Designing an antibody against Cas2 from Negativicutes

How can an antibody hold a surface where oily side chains lie among charges of both signs? This site on the CRISPR-associated endoribonuclease Cas2 spans a helix, the loop after it and nearby strands. A binder must cover the nonpolar parts while finding partners for any polar groups it buries.

The target sequence is: MKKFIVLIIYDIVDNKIRLKMVKCLERYGVRVQKSAFEALLNRKQYDAMIRQCSRLINPNIDSLRIYILDDLVKIYTWGIGERKEQDCVIL

The starting antibody Fv is: VH: EVQLQESGPGLVKPSQSLSLTCTVTGYSITNFAFWNWLRQLPGNKLEWMGYIRPGDMTTYNPSLKRRISITRDTSKNQFFLQLNSVTTEDTATYYCARILYSSLGEEAYWGQGTSVTVSS VL: DIQMTQTTSSLSASLGDRVTISCRASQDTRDELNWYQQKPDGTVKLLIYYADSLASGVPSRFSGSGSGTDYSLTISNLDQDDIATYFCQQYWDPPLTFGGGTKLEIK

Computed backbone of the complex, before any changes:
Amino acid sequence: MKKFIVLIIYDIVDNKIRLKMVKCLERYGVRVQKSAFEALLNRKQYDAMIRQCSRLINPNIDSLRIYILDDLVKIYTWGIGERKEQDCVIL
Amino acid sequence: EVQLQESGPGLVKPSQSLSLTCTVTGYSITNFAFWNWLRQLPGNKLEWMGYIRPGDMTTYNPSLKRRISITRDTSKNQFFLQLNSVTTEDTATYYCARILYSSLGEEAYWGQGTSVTVSS
Amino acid sequence: DIQMTQTTSSLSASLGDRVTISCRASQDTRDELNWYQQKPDGTVKLLIYYADSLASGVPSRFSGSGSGTDYSLTISNLDQDDIATYFCQQYWDPPLTFGGGTKLEIK
């Protein structure tokens, strides 16, 4: 199955629900900021991730943002968010 | 009041392409939801055809043998079904549907359905 | 693919009765199972999601139960408005698949 890179960004008001979102997204990818994850997914994994994440979102007060990134996207980092340059993509 | 409405030709000849439009009102198709096409074949057989999600991500039923394409036009708040190389076995009632998941539960809104006959 | 089976294709009952419609999956669906009601005019409505959760605006006389591969929809105190065909549908693993439907008629 073809895989693609996804950037997931969220703003969740409730601390308990935010921790659940972190635990959910850790099954799929790597935390790159306090409320941001990067993941390398196929279509089946993406469908499951989006279903599970959306169940945690209160649409009246929370937000979820997902970007689908091209394989050729260049990522530049500074500080503790630095992305390691390795043979394997850890997402 | 989210509403979905299917539109398109009711009669298509074999070997041609079937094209249907789902017009969505009361909700933006750029929001998170699963935007589905389904059909009901003779004998009450409901078949999921595929869905499109934000970012133009699509997942299709393998049974449609890559004859299917689901696309959208966000400026018109519409999404589309194209089914190529149709046969009489594609005669069905076609539905579009929005599936939404949230902490408030699951919501499903279906269009009223549109009948399509594939015949010479 | 996960096959969904509703062995009862039609069912006839009286007003006020209680009926149970069965649905069997060929594989564990992890409770990711919906029940839909299709009225004679073709209108489709979600009744139950996640095997046993009542959808918004649905009367509590509808209930879902089961897990794994065996699921049921129970309709209590049957009403004239319950004349419809009822479908189970799994959404654990694409392709999403439906049962064959159970048509309910009221005498």
């Amino acid at each position: 199955m073809k895989k693609f890179i996804v950037l997931i960004i969220y703003d969740i008001v409730d601390n308990k629900i935010r921790l659940k979102m972190v635990k959910c997204l850790e099954r799929y990818g790597v935390r790159v900021q306090k409320s941001a994850f990067e993941a390398l997914l196929n279509r089946k994994q993406y469908d499951a991730m989006i279903r599970q994440c959306s169940r945690l979102i209160n649409p009246n007060i929370d937000s979820l943002r997902i970007y689908i990134l091209d394989d050729l996207v260049k990522i530049y980092t500074w500080g503790i968010g630095e992305r390691k340059e390795q043979d394997c993509v850890i997402l | 009041e989210v509403q979905l409405q299917e539109s398109g030709p009711g009669l298509v000849k074999p070997s041609q392409s079937l094209s249907l439009t789902c017009t969505v009102t009361g909700y933006s198709i750029t929001n998170f939801a699963f935007w589905n096409w389904l059909r009901q074949l003779p004998g009450n057989k409901l078949e999921w055809m595929g869905y499109i999600r934000p970012g133009d991500m699509t997942t299709y039923n393998p049974s449609l043998k890559r004859r299917i394409s689901i696309t959208r036009d966000t400026s018109k708040n519409q999404f589309f079904l194209q089914l190529n190389s149709v046969t009489t076995e594609d005669t069905a009632t076609y539905y579009c549907a929005r599936i939404l998941y949230s902490s408030l539960g699951e919501e499903a809104y279906w269009g009223q359905g549109t009948s399509v006959t594939v015949s010479s | 693919d996960i096959q969904m089976t509703q062995t009862t294709s039609s069912l006839s009952a009286s007003l006020g009765d209680r009926v149970t419609i069965s649905c069997r999956a060929s594989q564990d669906t992890r409770d990711e199972l919906n029940w839909y009601q299709q009225k004679p005019d073709g209108t489709v409505k979600l009744l139950i999601y996640y095997a046993d959760s009542l959808a918004s605006g649905v009367p509590s006389r509808f209930s879902g139960s089961g897990s794994g591969t065996d699921y049921s929809l129970t309709i209590s105190n049957l009403d004239q408005d319950d004349i419809a065909t009822y479908f189970c549908q799994q959404y654990w693993d694409p392709p999403l698949t439906f049962g064959g439907g159970t048509k309910l008629e009221i005498k």

Residues are numbered sequentially along each chain, without an antibody numbering scheme. All structures and outcomes here are computed, with each effect inferred by comparing modelled interfaces, and nothing is measured. Each candidate is made from, and judged against, the best design so far, called the reference.

What happens when heavy-chain Arg53 to Tyr, in CDR-H2, is combined with heavy-chain Ser103 to Arg, in CDR-H3?

Prediction: The pair is favored by the calculation. Arg53 forms a salt bridge with target Asp47 but lies near the like charge of target Arg43. Tyr53 gives up both, stays against target Tyr46 and adds Ile50. Arg103 keeps the serine's backbone-to-backbone hydrogen bonds with target Arg55 and Ile57, while its long side chain meets Ile17, Leu56 and Asn58 and forms a salt bridge with Asp62. These gains seem to outweigh some contacts lost around target Arg51 and Arg55, though either replacement could be responsible. Both carry forward in the new reference.

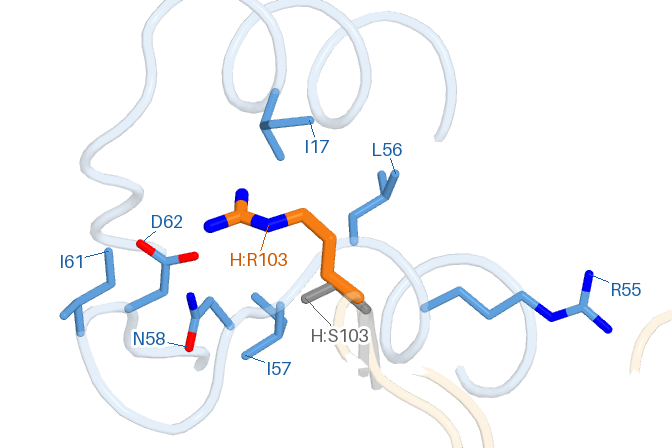
Heavy-chain Ser103 to Arg is shown with target Ile17, Arg55 to Asn58, Ile61 and Asp62, with the old side chain gray, the new one orange and the target's residues blue. Only one of the repeated predictions is pictured each time, with dashes for its possible hydrogen bonds; the text goes by what most predictions agree on, which may be fewer bonds.

How does heavy-chain Tyr51 to Leu, in CDR-H2, fare?

Prediction: This candidate is far less likely to bind, by the model, which cannot place it reliably on the target. Tyr51 rests against target Asp47 and hydrogen-bonds to it. Leucine has neither the ring nor the hydroxyl, so it may leave that carboxylate short of a partner. The reference stands.

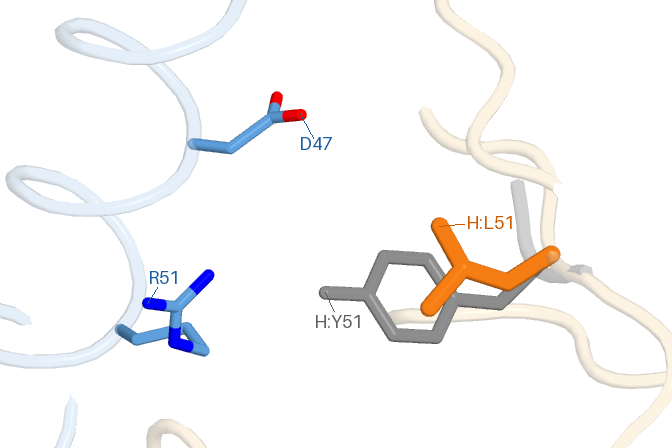
Heavy-chain Tyr51 to Leu is shown with target Asp47 and Arg51.

What follows from heavy-chain Tyr53 to Lys together with heavy-chain Ser102 to Glu?

Prediction: The calculation strongly disfavors the pair and finds no dependable binding arrangement. In the reference, Tyr53 covers target Tyr46 and Ile50, and Ser102 in CDR-H3 sits against target Pro59. Both replacements bring charge to largely nonpolar contacts, which may be costly. However, the starting design accommodates arginine at 53, so positive charge there is an incomplete explanation. Neither is kept.

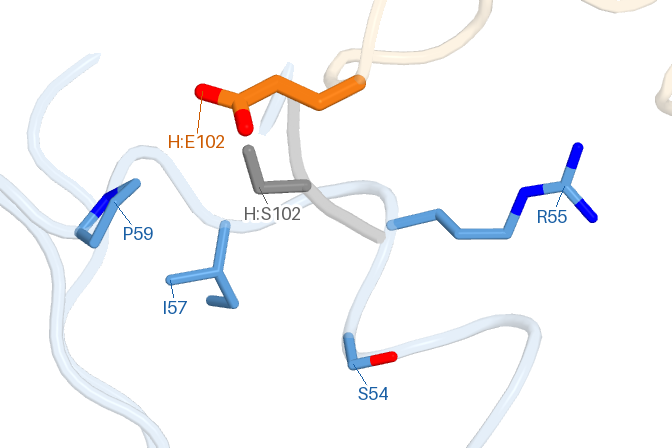
Heavy-chain Ser102 to Glu is shown with target Ser54, Arg55, Ile57 and Pro59.

What about heavy-chain Tyr53 to Trp with heavy-chain Tyr101 to Gln?

Prediction: Together they are predicted to be very harmful. Trp53 meets target Tyr46 and Ile50 just as tyrosine does. In CDR-H3, Tyr101 only grazes target Ser54 and Arg55, and Gln101 makes similarly faint contact with these and Arg51. The contacts do not explain so large a drop, and the reference is unchanged.

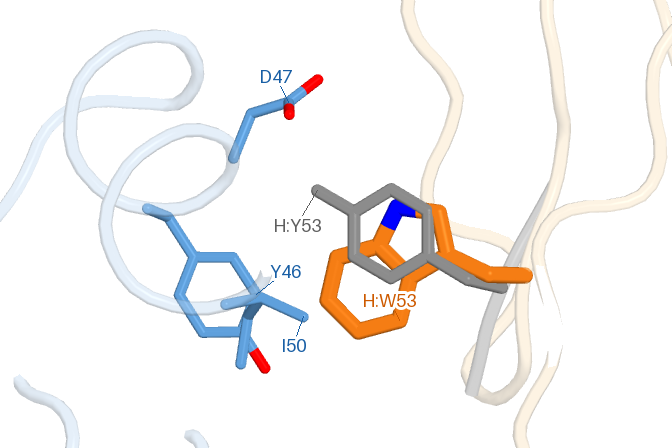
Heavy-chain Tyr53 to Trp is shown with target Tyr46, Asp47 and Ile50.

How does the model respond to heavy-chain Phe32 to Tyr, in CDR-H1, plus heavy-chain Tyr101 to Arg?

Prediction: It rates this candidate less likely to bind. Tyr32 preserves the phenylalanine's contacts with target Ile50 and Ser54. Arg101, however, replaces a lightly engaged neutral ring with a positive charge near target Arg51 and Arg55. Repulsion is a plausible cause, although the added hydroxyl at 32 is not tested separately. Both are dropped.

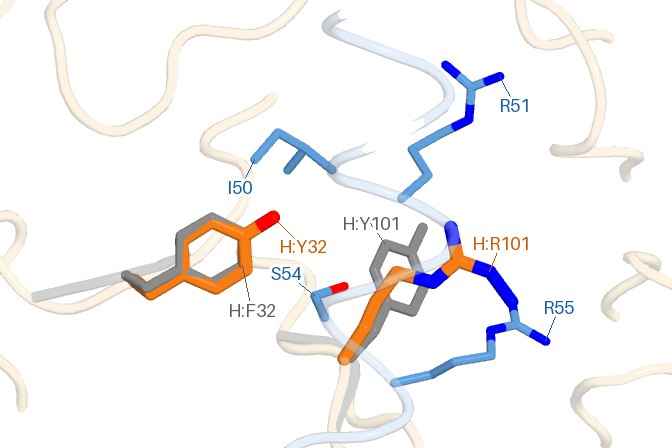
Heavy-chain Tyr101 to Arg and Phe32 to Tyr are shown with target Ile50, Arg51, Ser54 and Arg55.

What is the effect of heavy-chain Gly55 to Tyr, in CDR-H2, with light-chain Pro94 to Asp, in CDR-L3?

Prediction: The combination is heavily disfavored by the calculation, and its position on the target is uncertain. Gly55 has no lasting target contact, while Pro94 lies against target Arg51. Aspartate might seem a good match for that arginine, but target Asp47 is also nearby. Glycine and proline both influence loop shape, so either replacement could disturb the backbone. The reference stays.

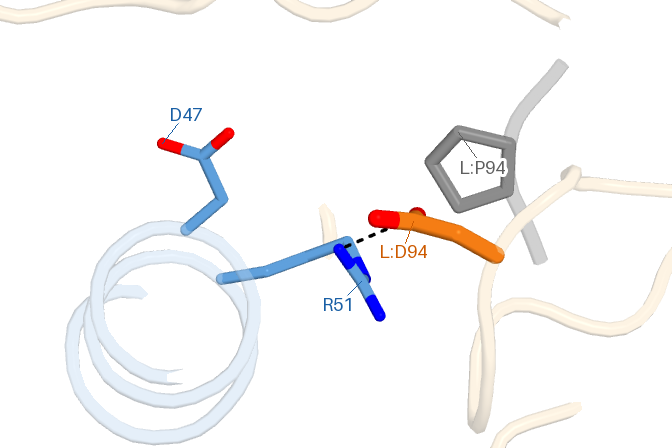
Light-chain Pro94 to Asp is shown with target Asp47 and Arg51.

Where do heavy-chain Phe32 to Gly and light-chain Pro94 to Leu lead?

Prediction: The pair is predicted to be harmful. Leu94 retains the proline's contact with target Arg51, but Gly32 loses the ring that covers target Ile50 and Ser54. Farther away, heavy-chain Arg103 loses target Asn58 and its salt bridge with Asp62, and heavy-chain Leu104 leaves target Pro59. The missing ring may loosen the wider fit, though the leucine could contribute. Neither carries forward.

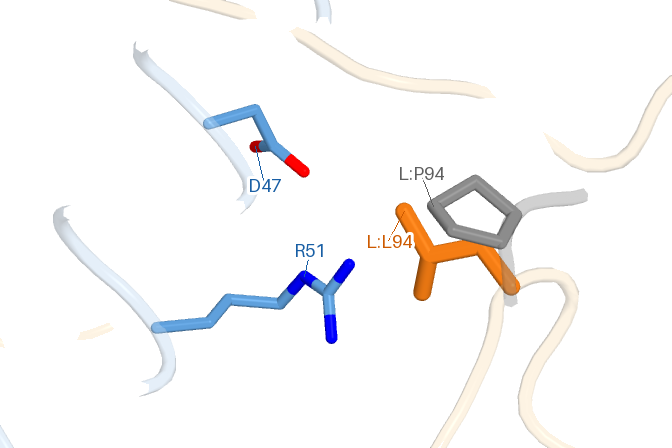
Light-chain Pro94 to Leu is shown with target Asp47 and Arg51.

What does heavy-chain Met57 to Leu, in CDR-H2, do on its own?

Prediction: It leaves the antibody less likely to bind, by the model. Met57 reaches target Phe4 and Ile68 on the strands, as well as Arg43 and Tyr46 on the helix. Leu57 misses Phe4, and contacts shift elsewhere, with heavy-chain Tyr53 losing target Ile50. Methionine's longer, unbranched side chain probably fits this patch better, and it remains in the reference.

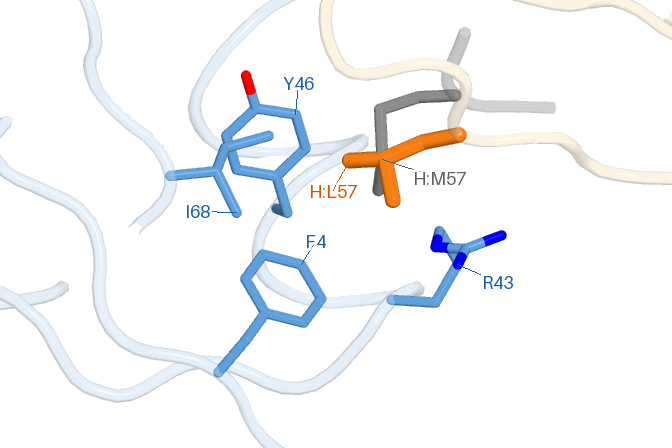
Heavy-chain Met57 to Leu is shown with target Phe4, Arg43, Tyr46 and Ile68.

How does heavy-chain Phe34 to Trp, in CDR-H1, compare?

Prediction: This replacement is predicted to be helpful. Phe34 touches target Ile50 and Arg51, and the larger indole extends that coverage to Ser54. Heavy-chain Phe32 gives up its contact with that serine, while heavy-chain Tyr101 gains a backbone hydrogen bond with it. The gain belongs to this single replacement and probably reflects a fuller fit along the helix. Trp34 joins the reference.

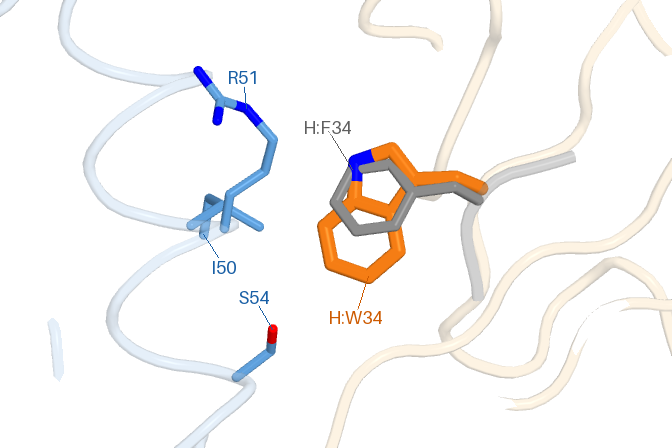
Heavy-chain Phe34 to Trp is shown with target Ile50, Arg51 and Ser54.

What comes of heavy-chain Tyr51 to Met alongside light-chain Tyr50 to Asn, in CDR-L2?

Prediction: The candidate is much less likely to bind, by the model, and no trustworthy complex emerges. Methionine cannot reproduce the hydrogen bond from heavy-chain Tyr51 to target Asp47, and asparagine removes the light-chain ring lying against target Arg55. The result agrees with the earlier leucine at 51, although the two losses cannot be separated here. Both tyrosines stay.

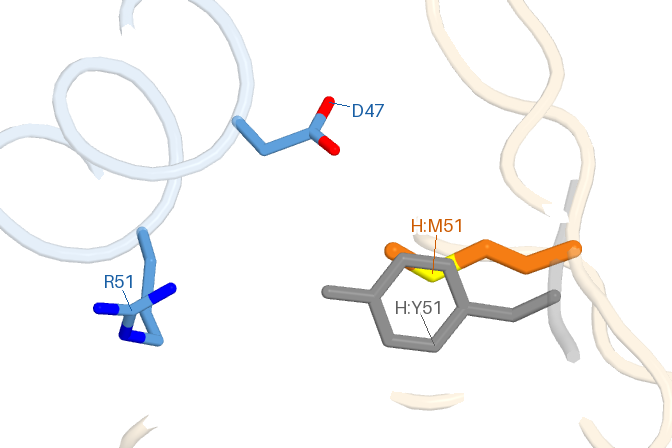
Heavy-chain Tyr51 to Met is shown with target Asp47 and Arg51.

And what of heavy-chain Tyr51 to Gly with light-chain Tyr50 to Leu?

Prediction: The calculation strongly disfavors this pair too, again without settling on a binding arrangement. Glycine removes the whole side chain facing target Asp47, and leucine offers target Arg55 no aromatic face. Every replacement tried at heavy-chain 51 lacks tyrosine's polar ring, suggesting a shared cause. The reference is retained.

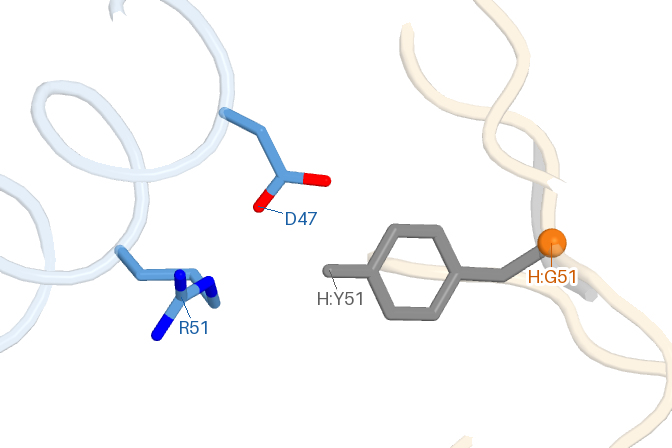
Heavy-chain Tyr51 to Gly, laid onto the earlier design's pose, is shown with target Asp47 and Arg51.

What happens with light-chain Glu32 to Asp, in CDR-L1, and light-chain Trp92 to Arg, in CDR-L3?

Prediction: The candidate is more likely to bind, by the model. Asp32 keeps the salt bridge with target Arg55 on a shorter side chain. Arg92 keeps the hydrogen bond with target Arg51, which uses the backbone and so need not depend on tryptophan. The new contacts arise in the heavy chain: Phe32 regains target Ser54, Tyr53 meets target Asp47, and Pro54 forms a backbone hydrogen bond with target Tyr46. The antibody may settle slightly differently, but neither replacement can be credited alone. Both enter the reference.

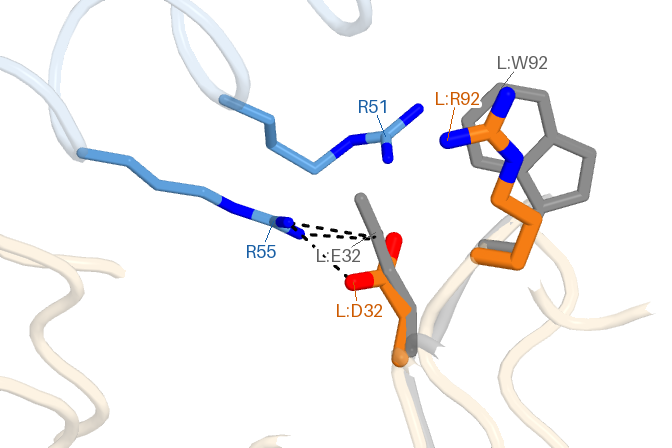
Light-chain Glu32 to Asp and Trp92 to Arg are shown with target Arg51 and Arg55.

How does heavy-chain Thr58 to Ser, in CDR-H2, affect the design?

Prediction: It is predicted to be harmless, with about the same outcome as the reference. Thr58 hydrogen-bonds to target Arg43, whereas Ser58 only brushes it. That bond apparently contributes little, perhaps because water can substitute for it. With no clear gain, threonine stays.

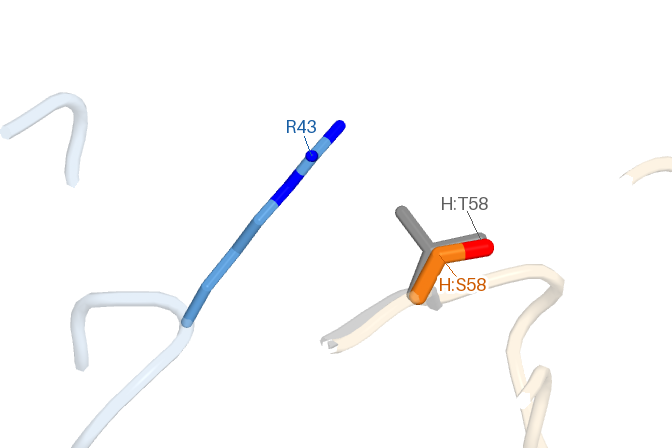
Heavy-chain Thr58 to Ser is shown with target Arg43.

What results from heavy-chain Tyr101 to Asn with heavy-chain Leu104 to Asp, both in CDR-H3?

Prediction: The pair is disfavored by the calculation. Asn101 lacks the backbone hydrogen bond that Tyr101 makes with target Ser54. Asp104 gains a hydrogen bond to target Asn58 but gives up the leucine's snug contact with Asn58 and Pro59. Heavy-chain Trp34 also loses target Ser54, and heavy-chain Pro54 and Arg103 lose their hydrogen bonds with target Tyr46 and Leu56, respectively. The new polar contact seems poor compensation, and neither replacement is kept.

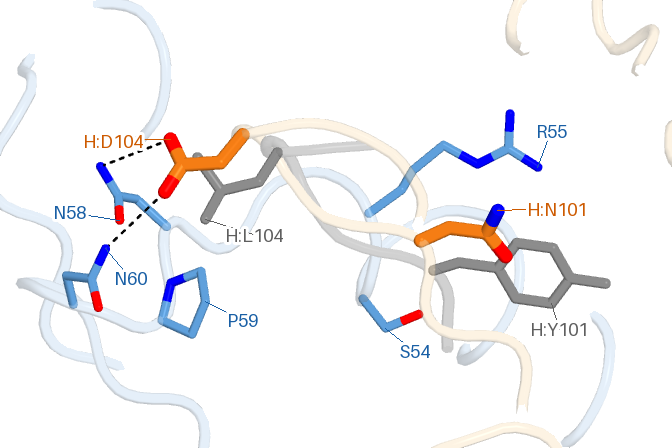
Heavy-chain Leu104 to Asp and Tyr101 to Asn are shown with target Ser54, Arg55, Asn58, Pro59 and Asn60.

How do heavy-chain Gly55 to Pro and heavy-chain Arg103 to Lys fare together?

Prediction: They are predicted to be very harmful. Pro55 makes firmer contact with target Ile68 than glycine does. Lys103, however, loses the arginine's nonpolar contacts, its hydrogen bonds to the target backbone and its salt bridge with target Asp62, and lies near the like charge of target Lys20. Charge alone seems insufficient at 103, although proline may also distort CDR-H2, where heavy-chain Pro54 loses its bond with target Tyr46. The reference stands.

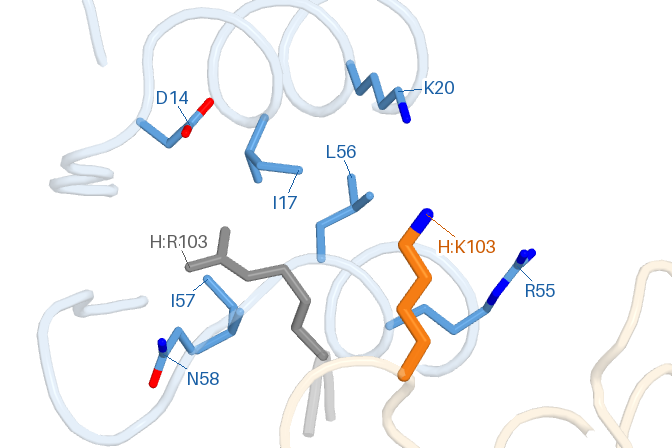
Heavy-chain Arg103 to Lys is shown with target Asp14, Ile17, Lys20 and Arg55 to Asn58.

The best design overall carries heavy-chain Phe34 to Trp, Arg53 to Tyr and Ser103 to Arg, with light-chain Glu32 to Asp and Trp92 to Arg. It is far more likely to bind than the starting antibody, by the model, and its predicted interface is confident.

Its sequence is: VH: EVQLQESGPGLVKPSQSLSLTCTVTGYSITNFAWWNWLRQLPGNKLEWMGYIYPGDMTTYNPSLKRRISITRDTSKNQFFLQLNSVTTEDTATYYCARILYSRLGEEAYWGQGTSVTVSS VL: DIQMTQTTSSLSASLGDRVTISCRASQDTRDDLNWYQQKPDGTVKLLIYYADSLASGVPSRFSGSGSGTDYSLTISNLDQDDIATYFCQQYRDPPLTFGGGTKLEIK

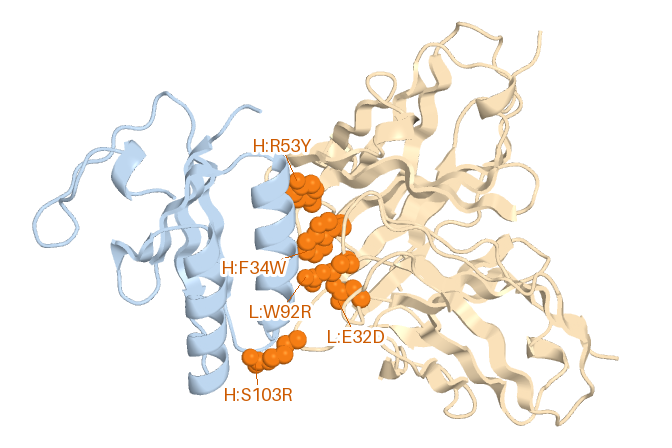
The whole final complex is shown with the target pale blue, the binder pale orange and the side chains that differ from the start as orange spheres.

For this target, the predictions favor aromatic coverage of the helix from Tyr46 to Ser54, supplied by heavy-chain Phe32, Trp34 and Tyr53. Single replacements give the clearest support for heavy-chain Trp34, for Tyr51 facing target Asp47 and for Met57 reaching target Phe4. Evidence from pairs favors heavy-chain Arg103 reaching target Asp62, nonpolar Leu104 against target Pro59, and light-chain Asp32 with Arg92, the acid meeting target Arg55. Heavy-chain 58 accepts threonine or serine.

The predictions argue against removing the polar ring at heavy-chain 51 or shortening the reach at 57. More tentatively, they discourage positive charge at heavy-chain 101, acids at 102 and 104, lysine at 103, and replacing heavy-chain Gly55 or light-chain Pro94.